# Fitting a helical minibinder to the ATP synthase epsilon chain

A lone phenylalanine stands out among the aliphatic, polar and acidic side chains of one surface of the ATP synthase epsilon chain from Ruthia magnifica subsp. Calyptogena magnifica. That surface, built from strands and loops, is the site for a 76-residue minibinder. All structures and binding effects here are model predictions, and experiments might show something different.

Target sequence: MSTIHVDVVSATESLYSGEVSCVFAPASTGELGIYPKHTALLSILKPGEVRVETDKGVESIYISGGIIEVQPDVVTIFSDTAIRADNLDESKALEAKQRAQEAIENATESQDISAIQVALAESIAQLQMINKIRSKKI

Starting binder: SGDLEAAERQYEEHQREYRQISAQLDKLLRVIEEKEEILASDEFSGEEKERAKFIKRAAKRVAKRAKEWLIEAAAQ

Computed backbone of the complex, before any changes:
Amino acid sequence: MSTIHVDVVSATESLYSGEVSCVFAPASTGELGIYPKHTALLSILKPGEVRVETDKGVESIYISGGIIEVQPDVVTIFSDTAIRADNLDESKALEAKQRAQEAIENATESQDISAIQVALAESIAQLQMINKIRSKKI
Amino acid sequence: SGDLEAAERQYEEHQREYRQISAQLDKLLRVIEEKEEILASDEFSGEEKERAKFIKRAAKRVAKRAKEWLIEAAAQ
């Protein structure tokens, strides 16, 4: 079976590096599926799940958004924040969601709504991944 | 006339995408440059320094490819 090399990195660390059979990423226009020998592609990613498939199973990584660069043999994903799914904190994500919802409700025309909406989208994406992983283990 | 409108929309979408990619890469490079200042201290391992160099090279490569992609799209 063919493989493609994947690096998932932030400015401070490499969160994943390895050979995989395919990569799924949350592009702004919808989920991208990348297989070996894919033609060159460059795209923006929204907050969500990066999935990689290996012969050992599926690994999930939360990203806060970023960039995917595809070459035939290598995929590179850049994100400000990336968290392996097993390290997601449900309590923290719920608190972040509640704070963002309260901030939207209390927002006036003088506040930066776009930053609050980004924080909300990030917390929702993390909770969706936690719920998806929980249902699959059962 | 519908074909002209579709082509204009596609070009504008490519321009927006390029600007978003460029802004995100600039932000990433600024964070890496701040980390490089900290990494110059002897507090960090050689592996951490090499990782930062790798990420910086990759970000600069991708920025160059994004510019080339926009130029190619404009030529069509």

The phenylalanine is the target's Phe78, and Leu42, Ile44 and Ile67 extend the hydrophobic surface. The target also presents a loop carrying Ala11 and Thr12, and the acids Asp7, Glu13, Glu69 and Asp80. Two binder helices lie across this site. Every substitution is in the binder, and each trial builds on and is compared with the best design so far.

## Helix 2 and the target's strands

The first trial changes arginine 51 to alanine and alanine 58 to leucine, and is predicted to stabilize the complex. Position 51 gives up its contacts with the target's Glu13 and Ser14, while Leu58 keeps the target's Phe78 and also reaches Asp7. On helix 1, Ile21 picks up the target's Ser43 and Leu25 its Phe78, though Lys27 loses a salt bridge to the target's Asp80. Leucine plausibly fills space that alanine leaves empty, but either substitution could contribute. Both are carried forward.

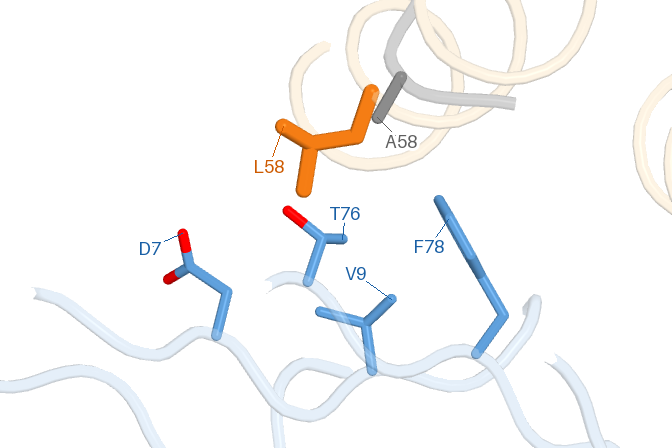
Alanine 58 to leucine, with the old side chain in gray, the new one in orange, and the target's Asp7, Val9, Thr76 and Phe78 in blue. Only one of the repeated predictions is pictured each time, with dashes for its possible hydrogen bonds; the text follows the consensus of the predictions, so the two can differ.

Changing glutamine 20 to isoleucine and isoleucine 55 to aspartate brings a large predicted loss. Gln20 had rested on the target's Ile44, and Ile55 on its Val9 and Glu13; the variant cannot be placed reliably. A likely cause is that aspartate puts a negative charge beside a hydrophobic side chain and another acid.

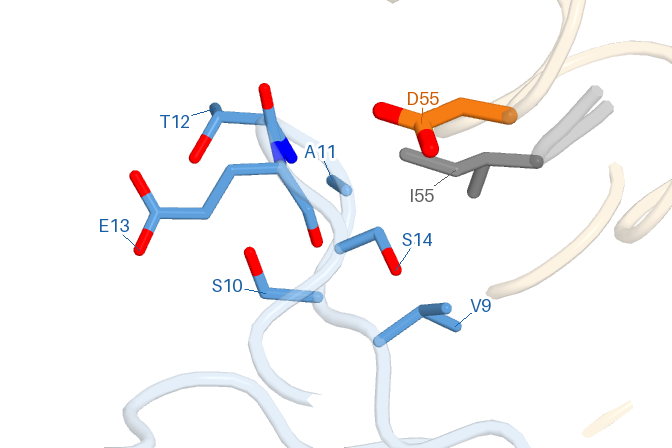
Isoleucine 55 to aspartate, laid onto the earlier design's pose, beside target residues Val9 through Ser14.

With glutamate 17 to aspartate and valine 62 to serine, the design is predicted to bind more weakly. Glu17 had hydrogen-bonded to the backbone of the target's Ile44, and Val62 had sat against its Glu69 and Phe78. The new arrangement is uncertain, but aspartate may fall short of that backbone, and serine offers the ring little nonpolar surface.

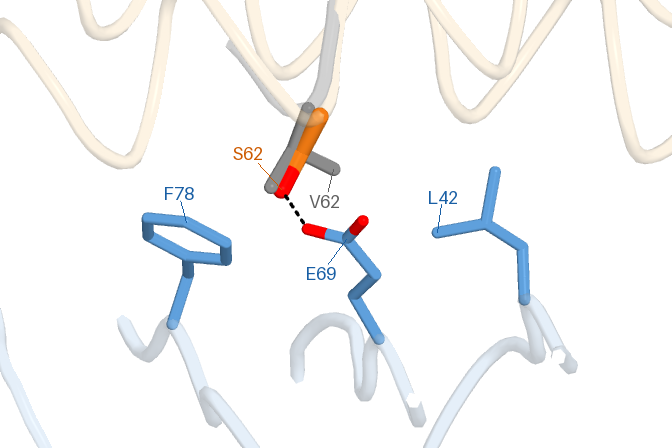
Valine 62 to serine, with the target's Leu42, Glu69 and Phe78.

## Around the target's Ala11, Phe78 and Leu42

Isoleucine 32 to valine, paired with alanine 59 to glycine, gives a poorer predicted binder. The original residues touch the target's Ala11 and Phe78 respectively, and no dependable pose emerges without them. Both substitutions remove a carbon from the interface, and glycine may also loosen helix 2.

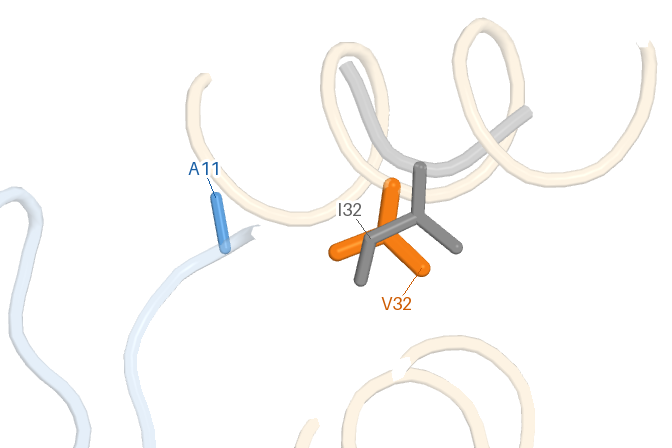
Isoleucine 32 to valine, next to the target's Ala11.

Alanine 59 to valine and tryptophan 69 to tyrosine leave predicted binding about the same, and are not kept. Val59 still meets the target's Phe78. Tyr69 holds the target's Leu42 but lets go of Ala40 and Leu41, suggesting that tryptophan's wider reach is dispensable.

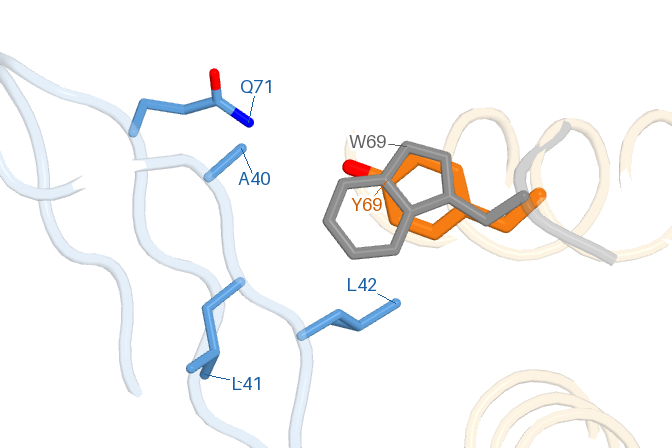
Tryptophan 69 to tyrosine, with the target's Ala40, Leu41, Leu42 and Gln71.

When tryptophan 69 to tyrosine comes instead with valine 62 to asparagine, the pair is predicted to destabilize the complex. The binder's placement becomes unclear. Since tyrosine is tolerated in the previous trial, suspicion falls on asparagine, a polar amide where valine had covered part of the target's Phe78.

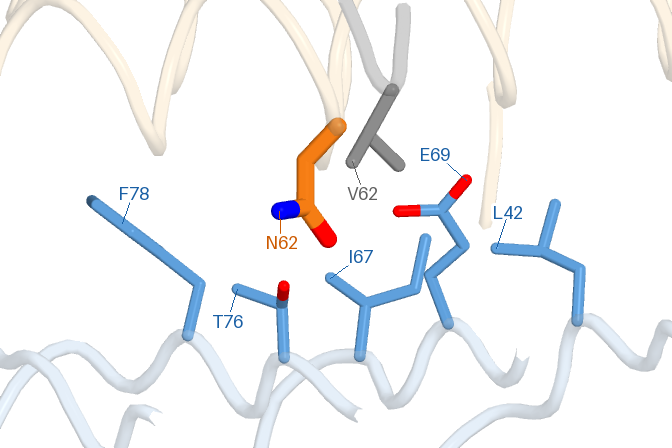
Valine 62 to asparagine, among the target's Leu42, Ile67, Glu69, Thr76 and Phe78.

Leucine 58 to isoleucine with alanine 59 to valine is a predicted loss. Both positions still touch the target's Phe78, but position 58 and the binder's Phe54 part from the target's Asp7. Val59 has already appeared in a neutral pair, so isoleucine, which branches closer to the backbone than leucine, may be the poorer fit.

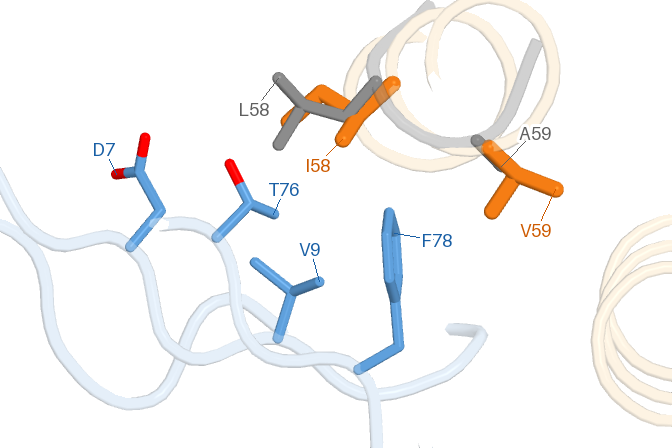
Leucine 58 to isoleucine and alanine 59 to valine, facing the target's Asp7, Val9, Thr76 and Phe78.

## Helix 1 and the far end of helix 2

After tyrosine 18 to valine and glutamine 24 to valine, the design is much less likely to bind, by the model. Tyr18 had leaned on the target's Leu42 and Gln24 on its Ile67, and the variant has no trustworthy pose. Valine may be too short for either contact, and it is also a modest helix former.

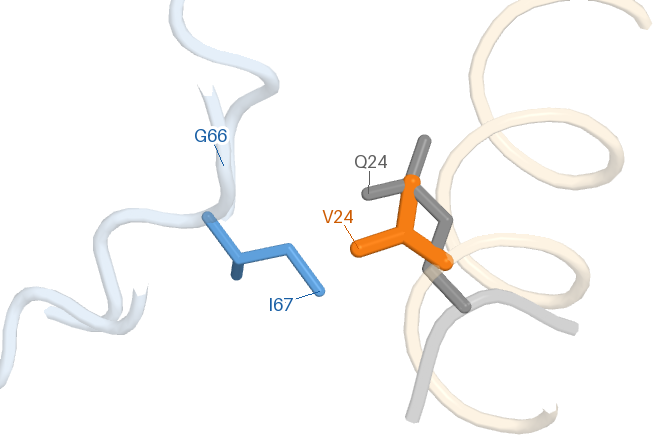
Glutamine 24 to valine, near the target's Gly66 and Ile67.

Isoleucine 32 to tryptophan and alanine 66 to leucine make a poorer predicted binder. Ile32 had met the target's Ala11, while Ala66 only grazed its Leu42. The model cannot settle the variant on the site, perhaps because one or both larger side chains lack room.

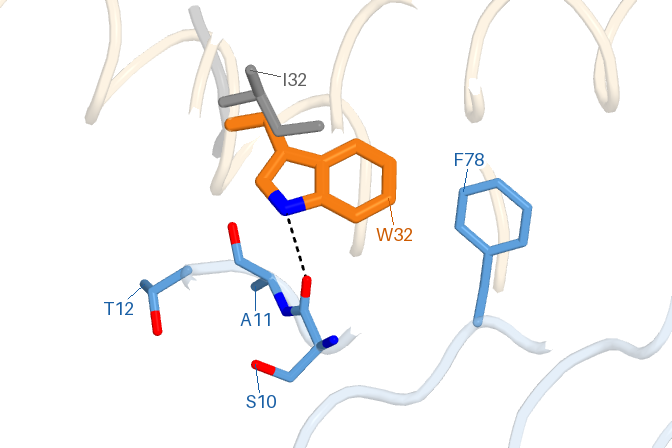
Isoleucine 32 to tryptophan, with the target's Ser10, Ala11, Thr12 and Phe78.

Glutamine 20 to valine plus valine 62 to asparagine is predicted to destabilize the complex severely. The substitutions alter contacts with the target's Ile44 and with its Glu69 and Phe78, leaving the pose in doubt. This again fits a need for a nonpolar residue at 62, though losing Gln20 may add to the cost.

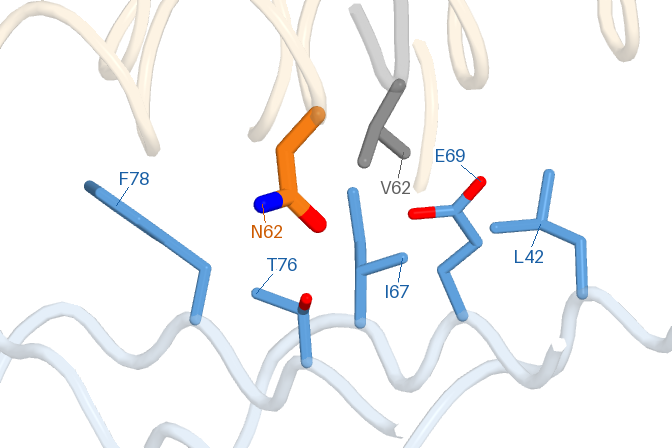
Valine 62 to asparagine, opposite the target's Leu42, Ile67, Glu69, Thr76 and Phe78.

With lysine 35 to glutamine and tryptophan 69 to isoleucine, the design is predicted to bind much more tightly. Lys35 had simply rested on the target's Thr12, whereas Gln35 hydrogen-bonds to the backbone of its Ala11. Ile69 keeps the target's Leu42 and releases Ala40 and Leu41.

Other helix 1 contacts shift too. Gln24 gains the target's Ile44 and Gly66, and Lys27 recovers its salt bridge to Asp80, while Glu17 stops packing against the target's Ile44 and Ile21 leaves its Ser43 and Ile67. A hydrogen bond at the loop and a compact side chain at the other end may seat the helices better, though their shares cannot be separated. Both substitutions are carried forward.

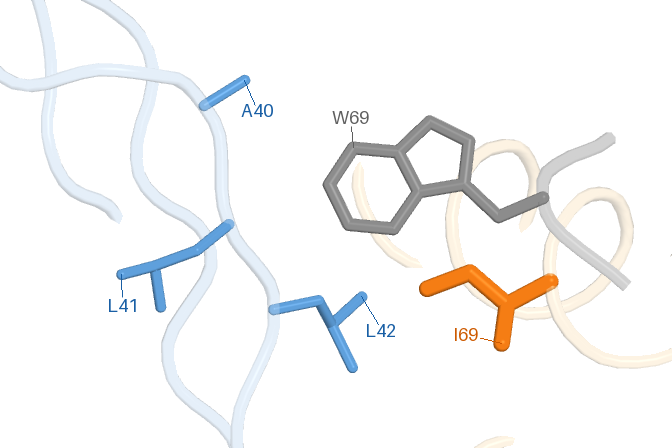
Tryptophan 69 to isoleucine, beside the target's Ala40, Leu41 and Leu42.

## The patch around the target's Ile44

Glutamine 24 to leucine and arginine 65 to lysine produce a large predicted loss. Gln24 had nestled among the target's Ile44, Gly66 and Ile67, with Arg65 lying along its Leu42 and Glu69. No convincing pose remains. Lysine preserves the charge, so the missing feature may be arginine's reach or glutamine's slender shape and polar tip.

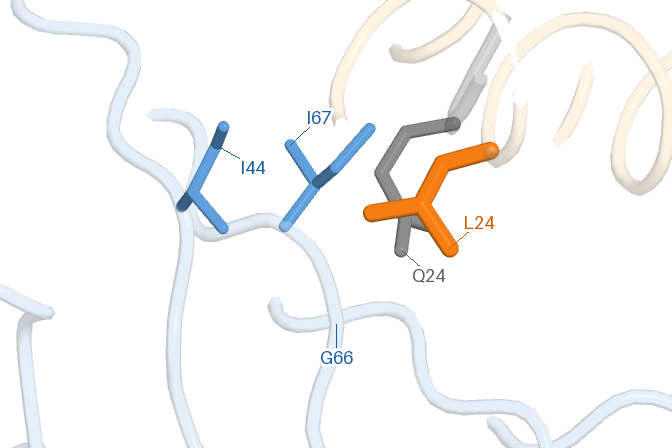
Glutamine 24 to leucine, with the target's Ile44, Gly66 and Ile67.

Isoleucine 21 to leucine and isoleucine 69 to valine make little difference to predicted binding, and neither is kept. Both residues still contact the target's Leu42, although binder positions 20 and 21 lose its Ile44. These spots appear to accept similar aliphatic side chains.

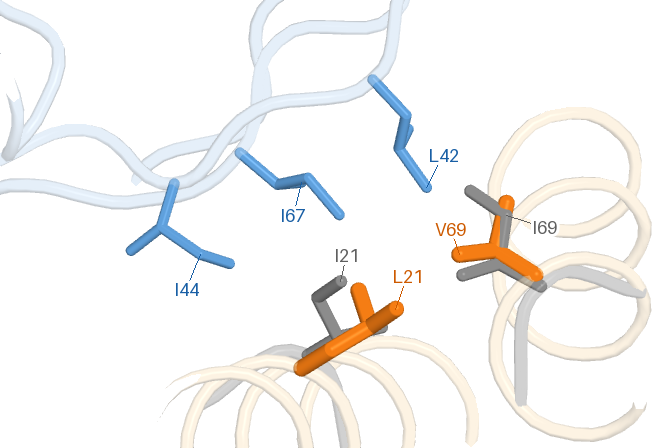
Isoleucine 21 to leucine and isoleucine 69 to valine, with the target's Leu42, Ile44 and Ile67.

Glutamine 20 to lysine with alanine 63 to arginine gives a far poorer predicted binder. Lys20 touches the target's Ile44 as glutamine does, and position 63 makes no lasting contact in either form. The contacts do not explain this result.

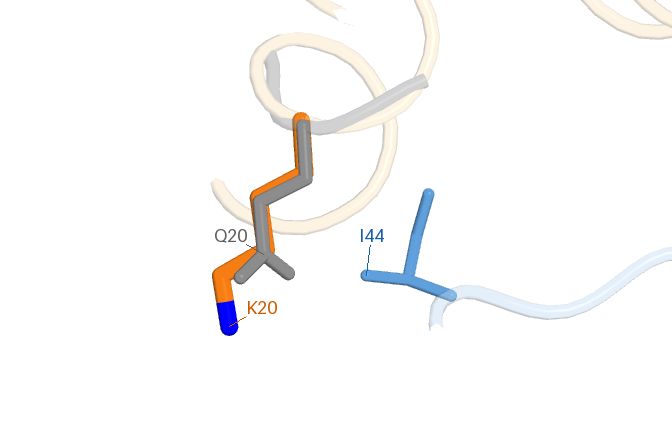
Glutamine 20 to lysine, against the target's Ile44.

## Over the target's Thr76 and Phe78

Valine 31 to arginine and valine 62 to isoleucine are predicted to destabilize the complex greatly. Arg31 keeps the target's Ala11 and adds a salt bridge to Asp80; Ile62 keeps the target's Glu69, Thr76 and Phe78 but loses Ile67. The binder's Tyr18, Ile21 and Leu25 gain contacts, yet Gln24 leaves the target's Ile44 and Gly66, and Gln35 loses its backbone hydrogen bond. The added bulk may shift the binder at a cost the new salt bridge cannot repay.

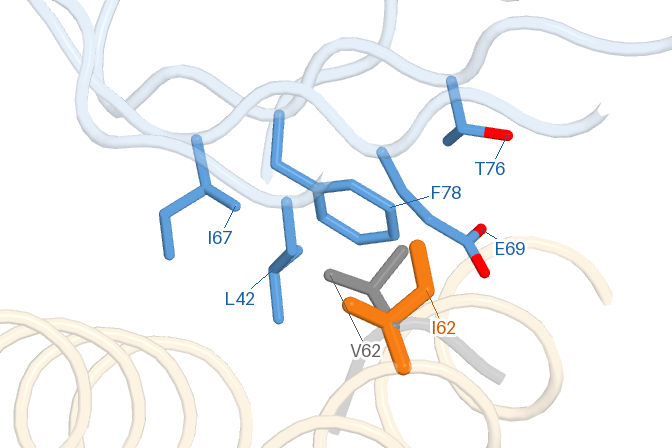
Valine 62 to isoleucine, among the target's Leu42, Ile67, Glu69, Thr76 and Phe78.

With leucine 58 to phenylalanine and alanine 66 to isoleucine, the design is predicted to bind far more weakly. Leu58 had fitted among the target's Asp7, Val9, Thr76 and Phe78, with Ala66 just brushing its Leu42. The variant's position is unresolved, and crowding at either spot is a reasonable guess.

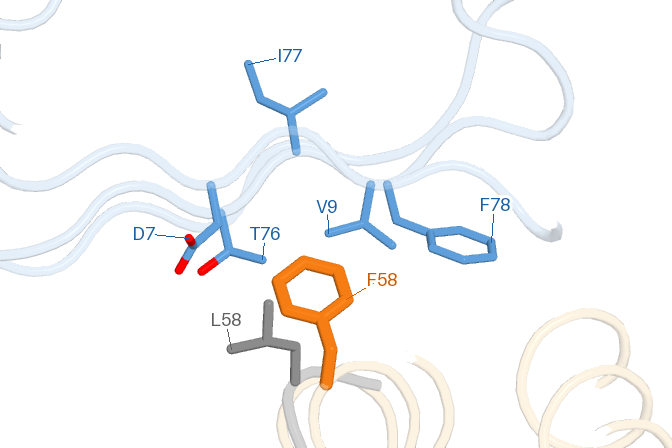
Leucine 58 to phenylalanine, with the target's Asp7, Val9, Thr76, Ile77 and Phe78.

## The whole interface

The best design overall comes from the eleventh trial and is a far better predicted binder than the start. It carries arginine 51 to alanine, alanine 58 to leucine, lysine 35 to glutamine and tryptophan 69 to isoleucine.

Final binder: SGDLEAAERQYEEHQREYRQISAQLDKLLRVIEEQEEILASDEFSGEEKEAAKFIKRLAKRVAKRAKEILIEAAAQ

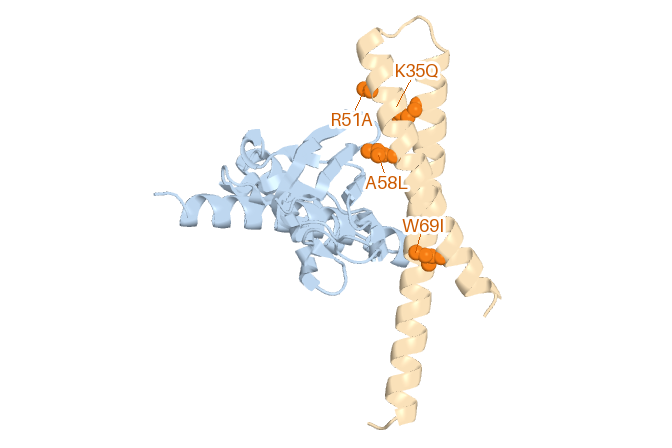
The final complex, with the target in pale blue, the binder in pale orange, and side chains that differ from the start as orange spheres.

The predictions favor a closely fitted aliphatic cover for the target's Phe78, supplied by the binder's Leu28, Ile55, Leu58, Ala59 and Val62. Medium-sized aliphatic residues at binder positions 21 and 69 suit the target's Leu42. Around this core, the favored binder has longer polar side chains: Gln20 and Gln24 at the target's Ile44, Gln35 at its Ala11 backbone, Lys27 at its Asp80, and Arg61 and Arg65 at its Glu69.

Because substitutions come in pairs, the warnings are tentative. The predictions disfavor an acid at binder position 55, polar residues at 62, replacing the glutamines at 20 or 24, and extra bulk at 31, 32, 62 or 66. At position 58, shape seems to matter alongside hydrophobicity, with leucine favored over alanine, isoleucine and phenylalanine.